# Shaping a minibinder against a SAP domain protein

The starting design is a helical minibinder of 82 residues that rests its third and fourth helices against a SAP domain-containing protein from *Helobdella robusta*. Binding has not been measured here, and every structure and outcome is a computed prediction.

Target sequence, possibly a single domain of the protein: MSKLCGLNVVQLREELQKRSLVTSGKKEVLVARLREALIDEGKNPDEFKFDGADEDNEISTGTFTTA

Starting binder: SVYFIVKKLINLLINRLKNGEASEKTVQDIVKIIIKIKKPGMSNKKADKLAKKVGRFVYEDYKIGIPDWEDIIRETIYDVLN

Structure prediction before any mutation:
């Protein structure tokens, strides 16, 4: 399970693809794009952990509610 | 050395793409070879899955012709291997 800054390019592109966002560009562009997407989802991009654990976290924290 | 072999394989991949001589499968195959050289402890199954993911994104960037695709493809391969 990794935070945004720990993702490699393949992981970044997969996360963007899940969100139907553009996946092309240099790594720094991909990071910025995913960061903005997390903010739009109501999540803290510096604390969010990638590995499919979002459902329980979203309900319990209340800091990242979109819908 | 491992460093030189990986560099040569990446250059081979880029040149085949430039010449229109690589399919997505070709990209996947070369990337898998690079993975097995750089990460010899990775199982064949994991290496194959990773190579398919990397290969799809690499070929997509090439096929679309995104700006600086050659540099972006190099970055993608090196980043995944670190």
């Amino acid at each position: 399970m990794s935070k945004l800054c720990g993702l490699n390019v393949v992981q970044l592109r997969e996360e963007l693809q899940k969100r139907s966002l553009v996946t092309s560009g240099k790594k720094e562009v991909l990071v910025a794009r995913l960061r903005e997407a997390l903010i739009d989802e109501g999540k803290n991009p510096d604390e969010f952990k990638f590995d499919g654990a979002d459902e329980d976290n979203e309900i319990s924290t209340g800091t990242f509610t979109t819908a | 050395s491992v460093y030189f072999i990986v560099k040569k394989l990446i250059n081979l991949l880029i040149n085949r793409l430039k010449n229109g001589e690589a399919s997505e499968k070709t990209v996947q195959d070369i990337v898998k070879i690079i993975i097995k050289i750089k990460k010899p402890g990775m199982s064949n199954k994991k290496a194959d899955k990773l190579a398919k993911k990397v290969g799809r994104f690499v070929y997509e960037d090439y096929k679309i012709g995104i700006p600086d695709w050659e540099d972006i493809i190099r970055e993608t391969i090196y980043d995944v291997l670190n």

On binder helix 3, Lys53, Val54 and Phe57 gather around target Val10. Phe57 also touches target Arg13 and Glu14, which form salt bridges with binder Asp61 and Lys53, respectively. In the following loop, Ile66 meets target Ser24.

On binder helix 4, Ile72 lies against target Gly25 and Lys26, Thr76 against target Val9, and Val80 against target Val10. Glu75 hydrogen-bonds to the backbone of target Lys27. Asp79 touches target Asn8, hydrogen-bonds to the backbone of target Val9 and pairs with the charge of target Lys27.

Each candidate is made from the current lead, the best design so far, and compared with it.

## Helix 3 and the contact with target Lys27

Is the candidate with G55A and V58H predicted to bind more tightly than the starting design? Yes, far more tightly, and it becomes the current lead. Binder Val58 has no lasting target contact, whereas His58 rests against target Arg13. Binder Phe57 trades target Val10 for Gln17, while Glu75 gains target Lys26 and Val80 gains target Asn8. Position 55 stays off the target, though alanine may steady helix 3 better than glycine. Neither swap can be credited alone.

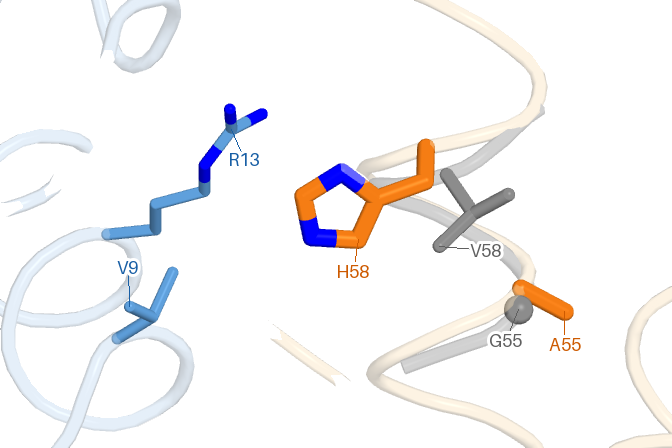
V58H and G55A near target Val9 and Arg13, with the old binder laid onto the new pose, old side chains gray, new ones orange and target residues blue. Only one of the repeated predictions is pictured each time, with dashes for its possible hydrogen bonds; the discussion ignores those that don't recur across predictions.

Are K45E and E75S likely to make the binder stickier? No, likely much less sticky. Ser75 loses the glutamate's contacts with target Lys26 and Lys27, including the backbone hydrogen bond. The pose shifts, and binder Asp68 meets target Lys26. Serine is probably too short, although the charge reversal at position 45, which is out of contact, may contribute.

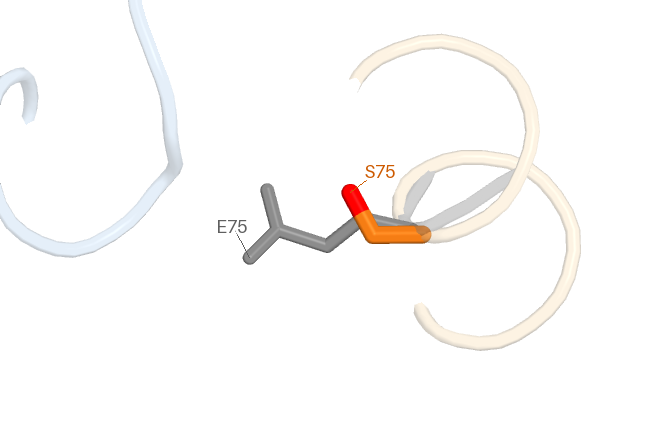
E75S, with the old binder laid onto the new pose and no target residue near enough to draw.

Do H58Y and E75K improve predicted binding? No, they make it far worse, and no reliable pose emerges. Tyrosine enlarges the residue beside target Arg13, while lysine brings positive charge toward target Lys26 and Lys27. Crowding, repulsion or both could be responsible.

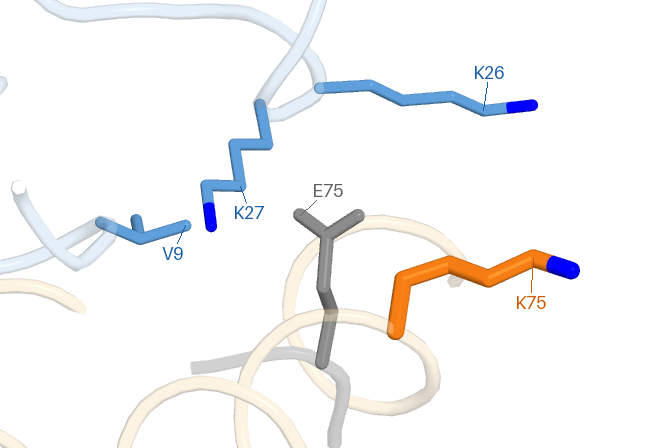
E75K with target Val9, Lys26 and Lys27.

## Helix 3 and the loop before it

Do S43E and K45D push predicted affinity up or down? Sharply down, leaving the binder's placement uncertain. Neither Ser43 in the loop nor Lys45 in helix 3 holds the target, so lost contacts do not explain this. The added acids might repel the target's acidic tail.

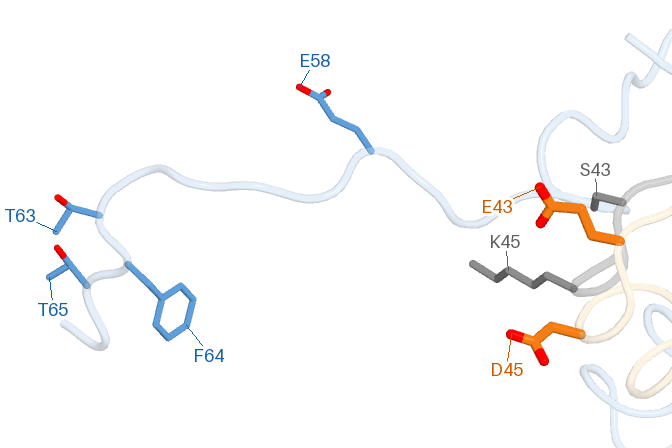
K45D and S43E with target Glu58, Thr63, Phe64 and Thr65.

Is the S43Y candidate predicted to bind more tightly than the current lead? No, far more weakly. Neither side chain engages the target from this loop, yet binder Glu75 loses its packing against target Lys26 and Lys27, and Val80 leaves target Asn8. Binder Asp68 picks up target Lys26. How the swap disturbs helix 4 is unclear.

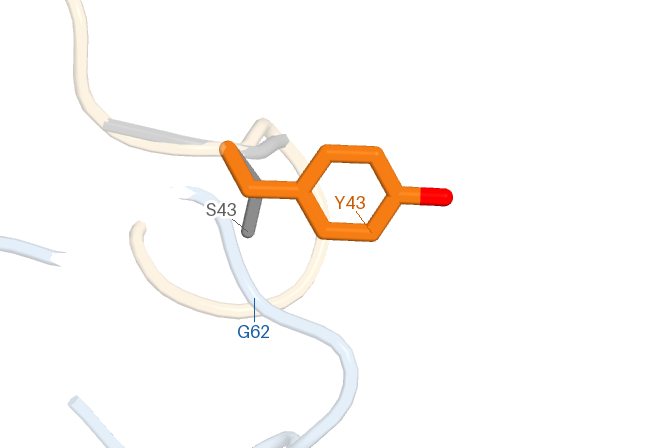
S43Y with target Gly62, the old binder superimposed on the new pose.

Are F57I and T76I likely to make the binder stickier? No, likely far less sticky, with no dependable pose. The ring of binder Phe57 spans target Arg13, Glu14, Gln17 and Thr23, a surface that branched isoleucine may cover poorly. Ile76 also adds bulk where threonine meets target Val9, so either swap could be at fault.

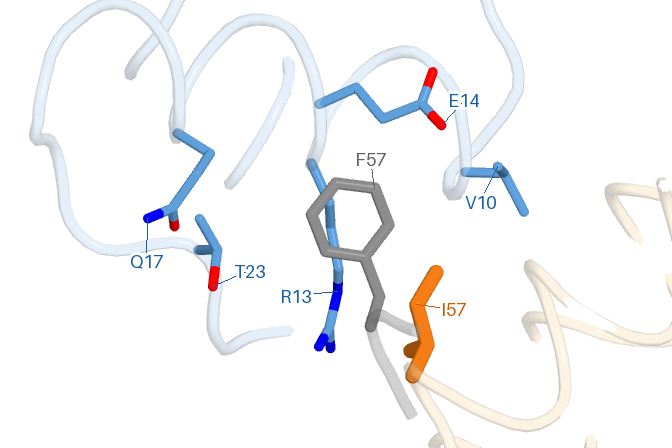
F57I with target Val10, Arg13, Glu14, Gln17 and Thr23.

Does K49H improve modelled binding? No, it makes it worse. Neither lysine nor histidine at this helix 3 position keeps a target contact in this comparison, so the cause is uncertain. Losing positive charge near target Glu55 is one possibility.

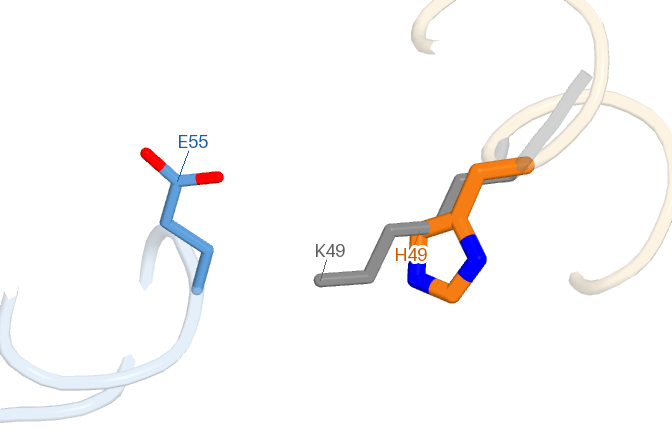
K49H with target Glu55.

Does K46Y move predicted affinity up or down? Neither, it seems, and the current lead stays. Tyrosine reaches from helix 3 to target Asp56, where lysine has no steady partner. A contact with this probably flexible tail may be worth little.

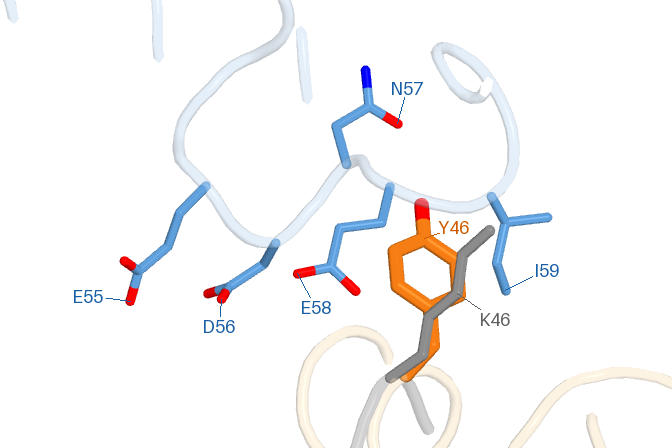
K46Y with target Glu55, Asp56, Asn57, Glu58 and Ile59.

Is the F57Y candidate expected to bind more tightly? No, predicted binding is weaker. Tyrosine keeps the packing against target Arg13, Glu14 and Gln17 and adds hydrogen bonds to Glu14 and Gln17. However, it loses target Thr23, and binder Lys53 loses its salt bridge to Glu14. The new hydrogen bonds apparently fail to repay what they displace.

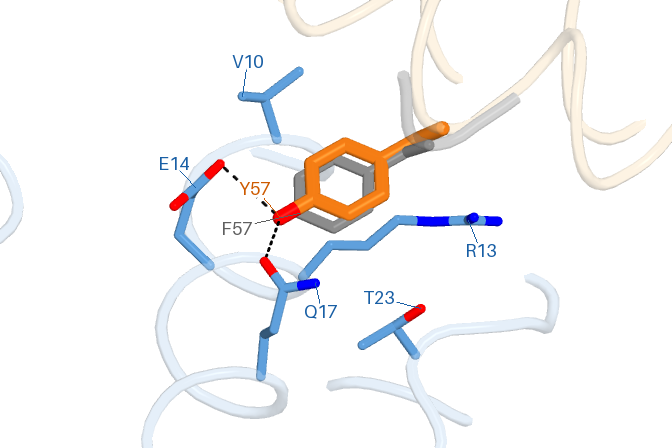
F57Y with target Val10, Arg13, Glu14, Gln17 and Thr23.

Are K45M and F57N likely to make the binder stickier? No, likely much less sticky, and the complex has no convincing arrangement. Small, polar asparagine probably cannot replace the ring lying across target Arg13 and its neighbours. Binder Lys45 has no contact to lose, but its swap may also matter.

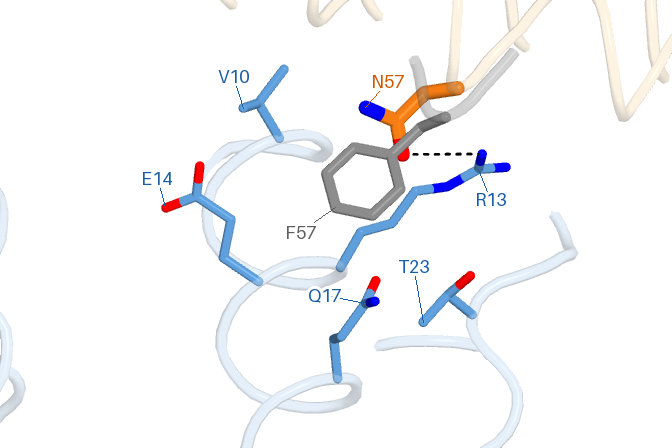
F57N with target Val10, Arg13, Glu14, Gln17 and Thr23.

## Charged contacts on helices 3 and 4

Do K45G and E75D improve predicted binding? No, they weaken it. Aspartate keeps the negative charge but loses the hold on target Lys26 and Lys27, suggesting that reach matters at binder position 75. Gly45, out of contact like the lysine it replaces, may also loosen helix 3.

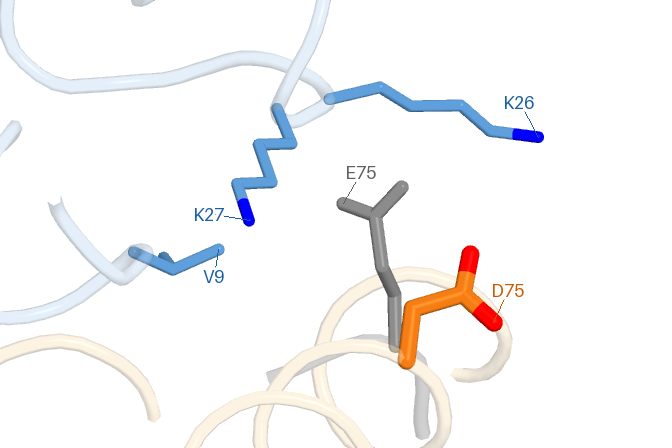
E75D with target Val9, Lys26 and Lys27.

Do K46L and K53E push computed affinity up or down? Far down, with no trustworthy pose. Binder Lys53 lies against target Val10 and pairs with target Glu14, so glutamate would turn attraction into repulsion. That is a plausible cause, though the swap at noncontacting Lys46 cannot be separated from it.

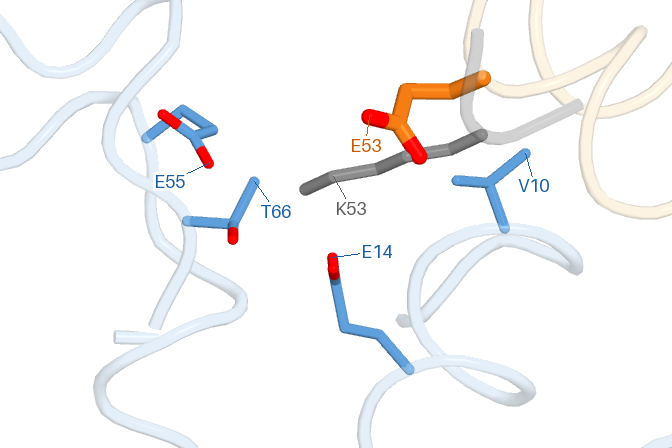
K53E with target Val10, Glu14, Glu55 and Thr66.

Is the candidate with S43N and K53Y predicted to bind more tightly? No, far more weakly, and it cannot be placed with confidence. Neutral, bulky tyrosine cannot reproduce the salt bridge to target Glu14. Still, binder position 43 has already proved sensitive without touching the target, so both swaps are suspect.

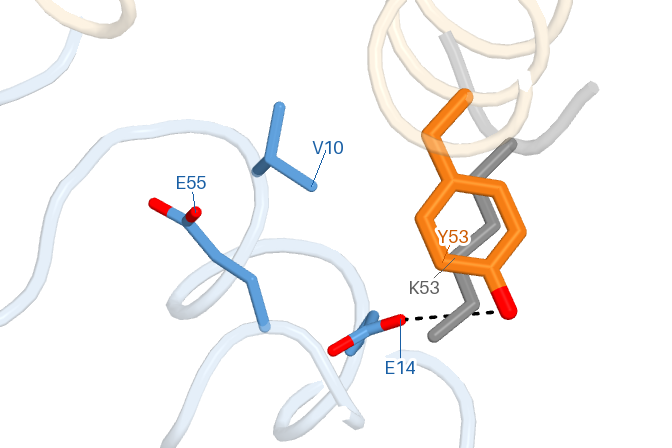
K53Y with target Val10, Glu14 and Glu55.

Are K53R and V80S likely to make the binder stickier? No, likely far less sticky, with the pose unresolved. Arginine keeps the charge facing target Glu14 but changes its shape, while serine removes a nonpolar surface from target Asn8 and Val10. Either could spoil the packing around Val10.

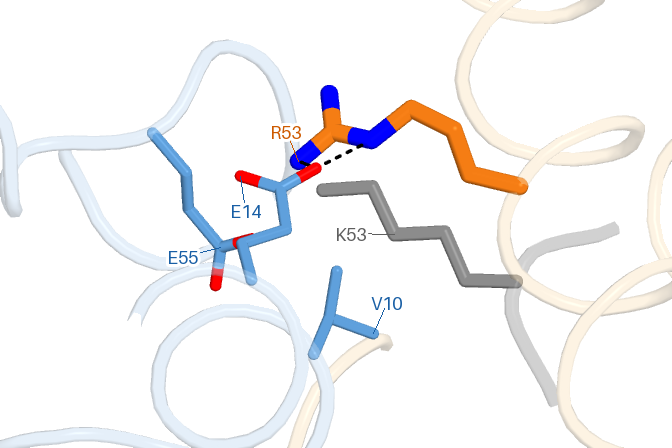
K53R with target Val10, Glu14 and Glu55.

## Helix 2, behind the contact surface

Do K32Y and K38A improve predicted binding? Yes, and this candidate becomes the current lead. Neither helix 2 position contacts the target before or after. Elsewhere, binder Leu50 gains target Val10 and Val80 loses target Asn8. A subtle adjustment of the helices is possible, but the contacts neither establish a cause nor single out a swap.

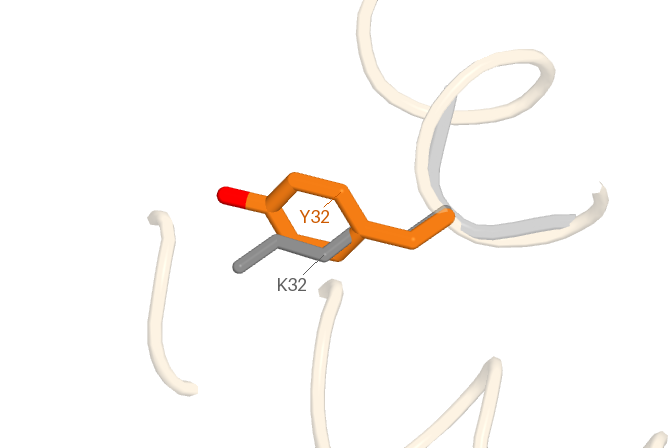
K32Y, with the old binder laid onto the new pose and no target residue near enough to draw.

## Contacts with the target's loops

Does E75L push predicted affinity up or down? Down. Leucine cannot hydrogen-bond through its side chain to the backbone of target Lys27, and it also loses the packing against Lys26 and Lys27. Binder Asp68 meets target Lys26, apparently without making up the loss.

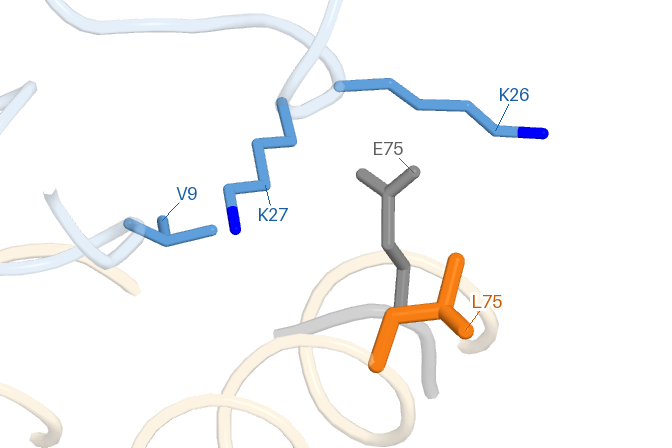
E75L with target Val9, Lys26 and Lys27.

Is E75K alone predicted to tighten binding? No, it weakens it greatly and leaves no reliable pose. This swap is therefore damaging even without H58Y. It removes the hydrogen bond acceptor and probably adds repulsion from target Lys26 and Lys27, which would explain why it fares worse than leucine.

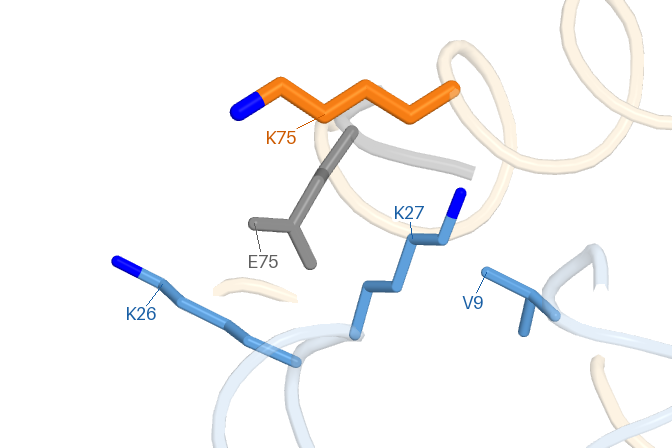
E75K with target Val9, Lys26 and Lys27.

Is I72S likely to make the binder stickier? Yes, likely stickier, and it becomes the current lead. Isoleucine on helix 4 presses against target Gly25 and Lys26, whereas serine only grazes them and target Arg13. Binder Ile66 gains contact with target Ser24, while His58 leaves target Arg13. A small polar residue may let this target loop settle more comfortably.

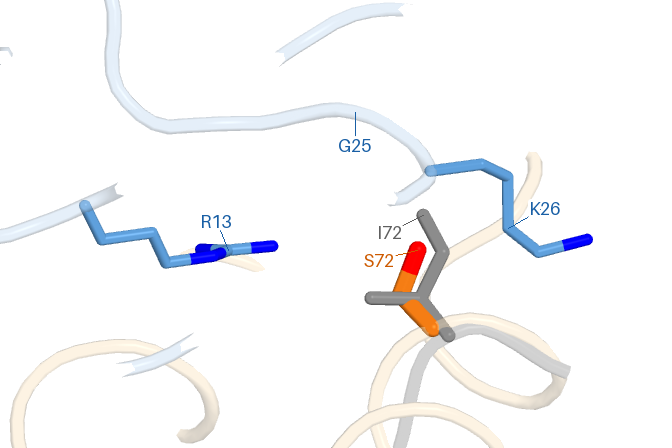
I72S with target Arg13, Gly25 and Lys26.

Does K49R improve predicted binding? No, it is roughly neutral and is not kept. In the current lead, binder Lys49 forms a salt bridge with target Glu55. Arginine instead brushes target Asp54 and Asp56, and binder Val80 loses target Val10. Keeping positive charge near this acidic stretch may matter more than any particular pairing.

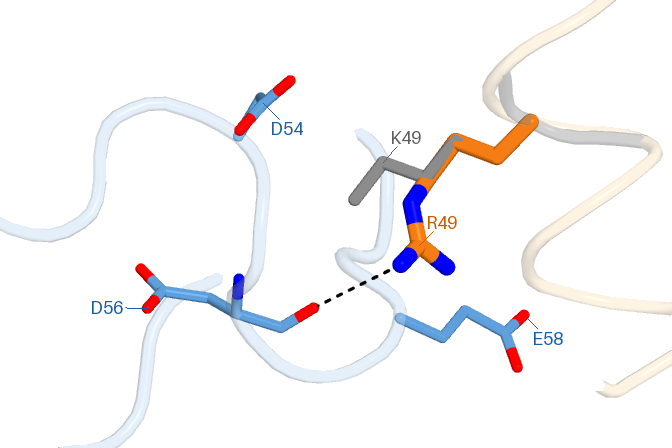
K49R with target Asp54, Asp56 and Glu58, the old binder superimposed on the new pose.

## The whole interface

The best design carries K32Y, K38A, G55A, V58H and I72S. It is predicted to bind far better than the start, with a confidently modelled interface.

Final binder: SVYFIVKKLINLLINRLKNGEASEKTVQDIVYIIIKIAKPGMSNKKADKLAKKVARFHYEDYKIGIPDWEDSIRETIYDVLN

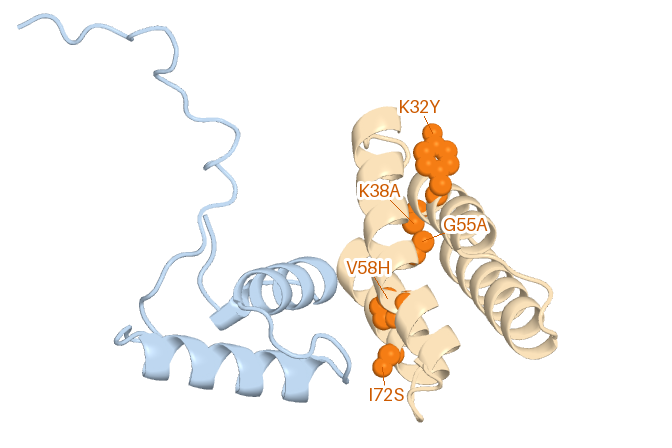
The final complex, with the target pale blue, the binder pale orange and side chains that differ from the start as orange spheres.

On binder helix 3, the predictions favor phenylalanine at 57, spread across target Arg13, Glu14, Gln17 and Thr23. Complementary charges flank it: binder Lys53 for target Glu14, and binder Asp61 for target Arg13. A positive residue at 49 appears to suit the target's acidic tail.

On helix 4, they favor glutamate at 75, with the reach and chemistry to bond to the backbone of target Lys27, and small serine over isoleucine at 72. Binder Leu50, Thr76, Asp79 and Val80 cover the patch around target Val9 and Val10, though none is tested alone. The pairs Ala55 with His58 and Tyr32 with Ala38 are favored too, despite lacking steady target contacts in the final design.

The predictions argue against shortening Glu75 or removing its charge, replacing Phe57 even with tyrosine, and putting tyrosine at loop position 43. Replacing Lys53 also looks risky, although that evidence comes entirely from paired swaps.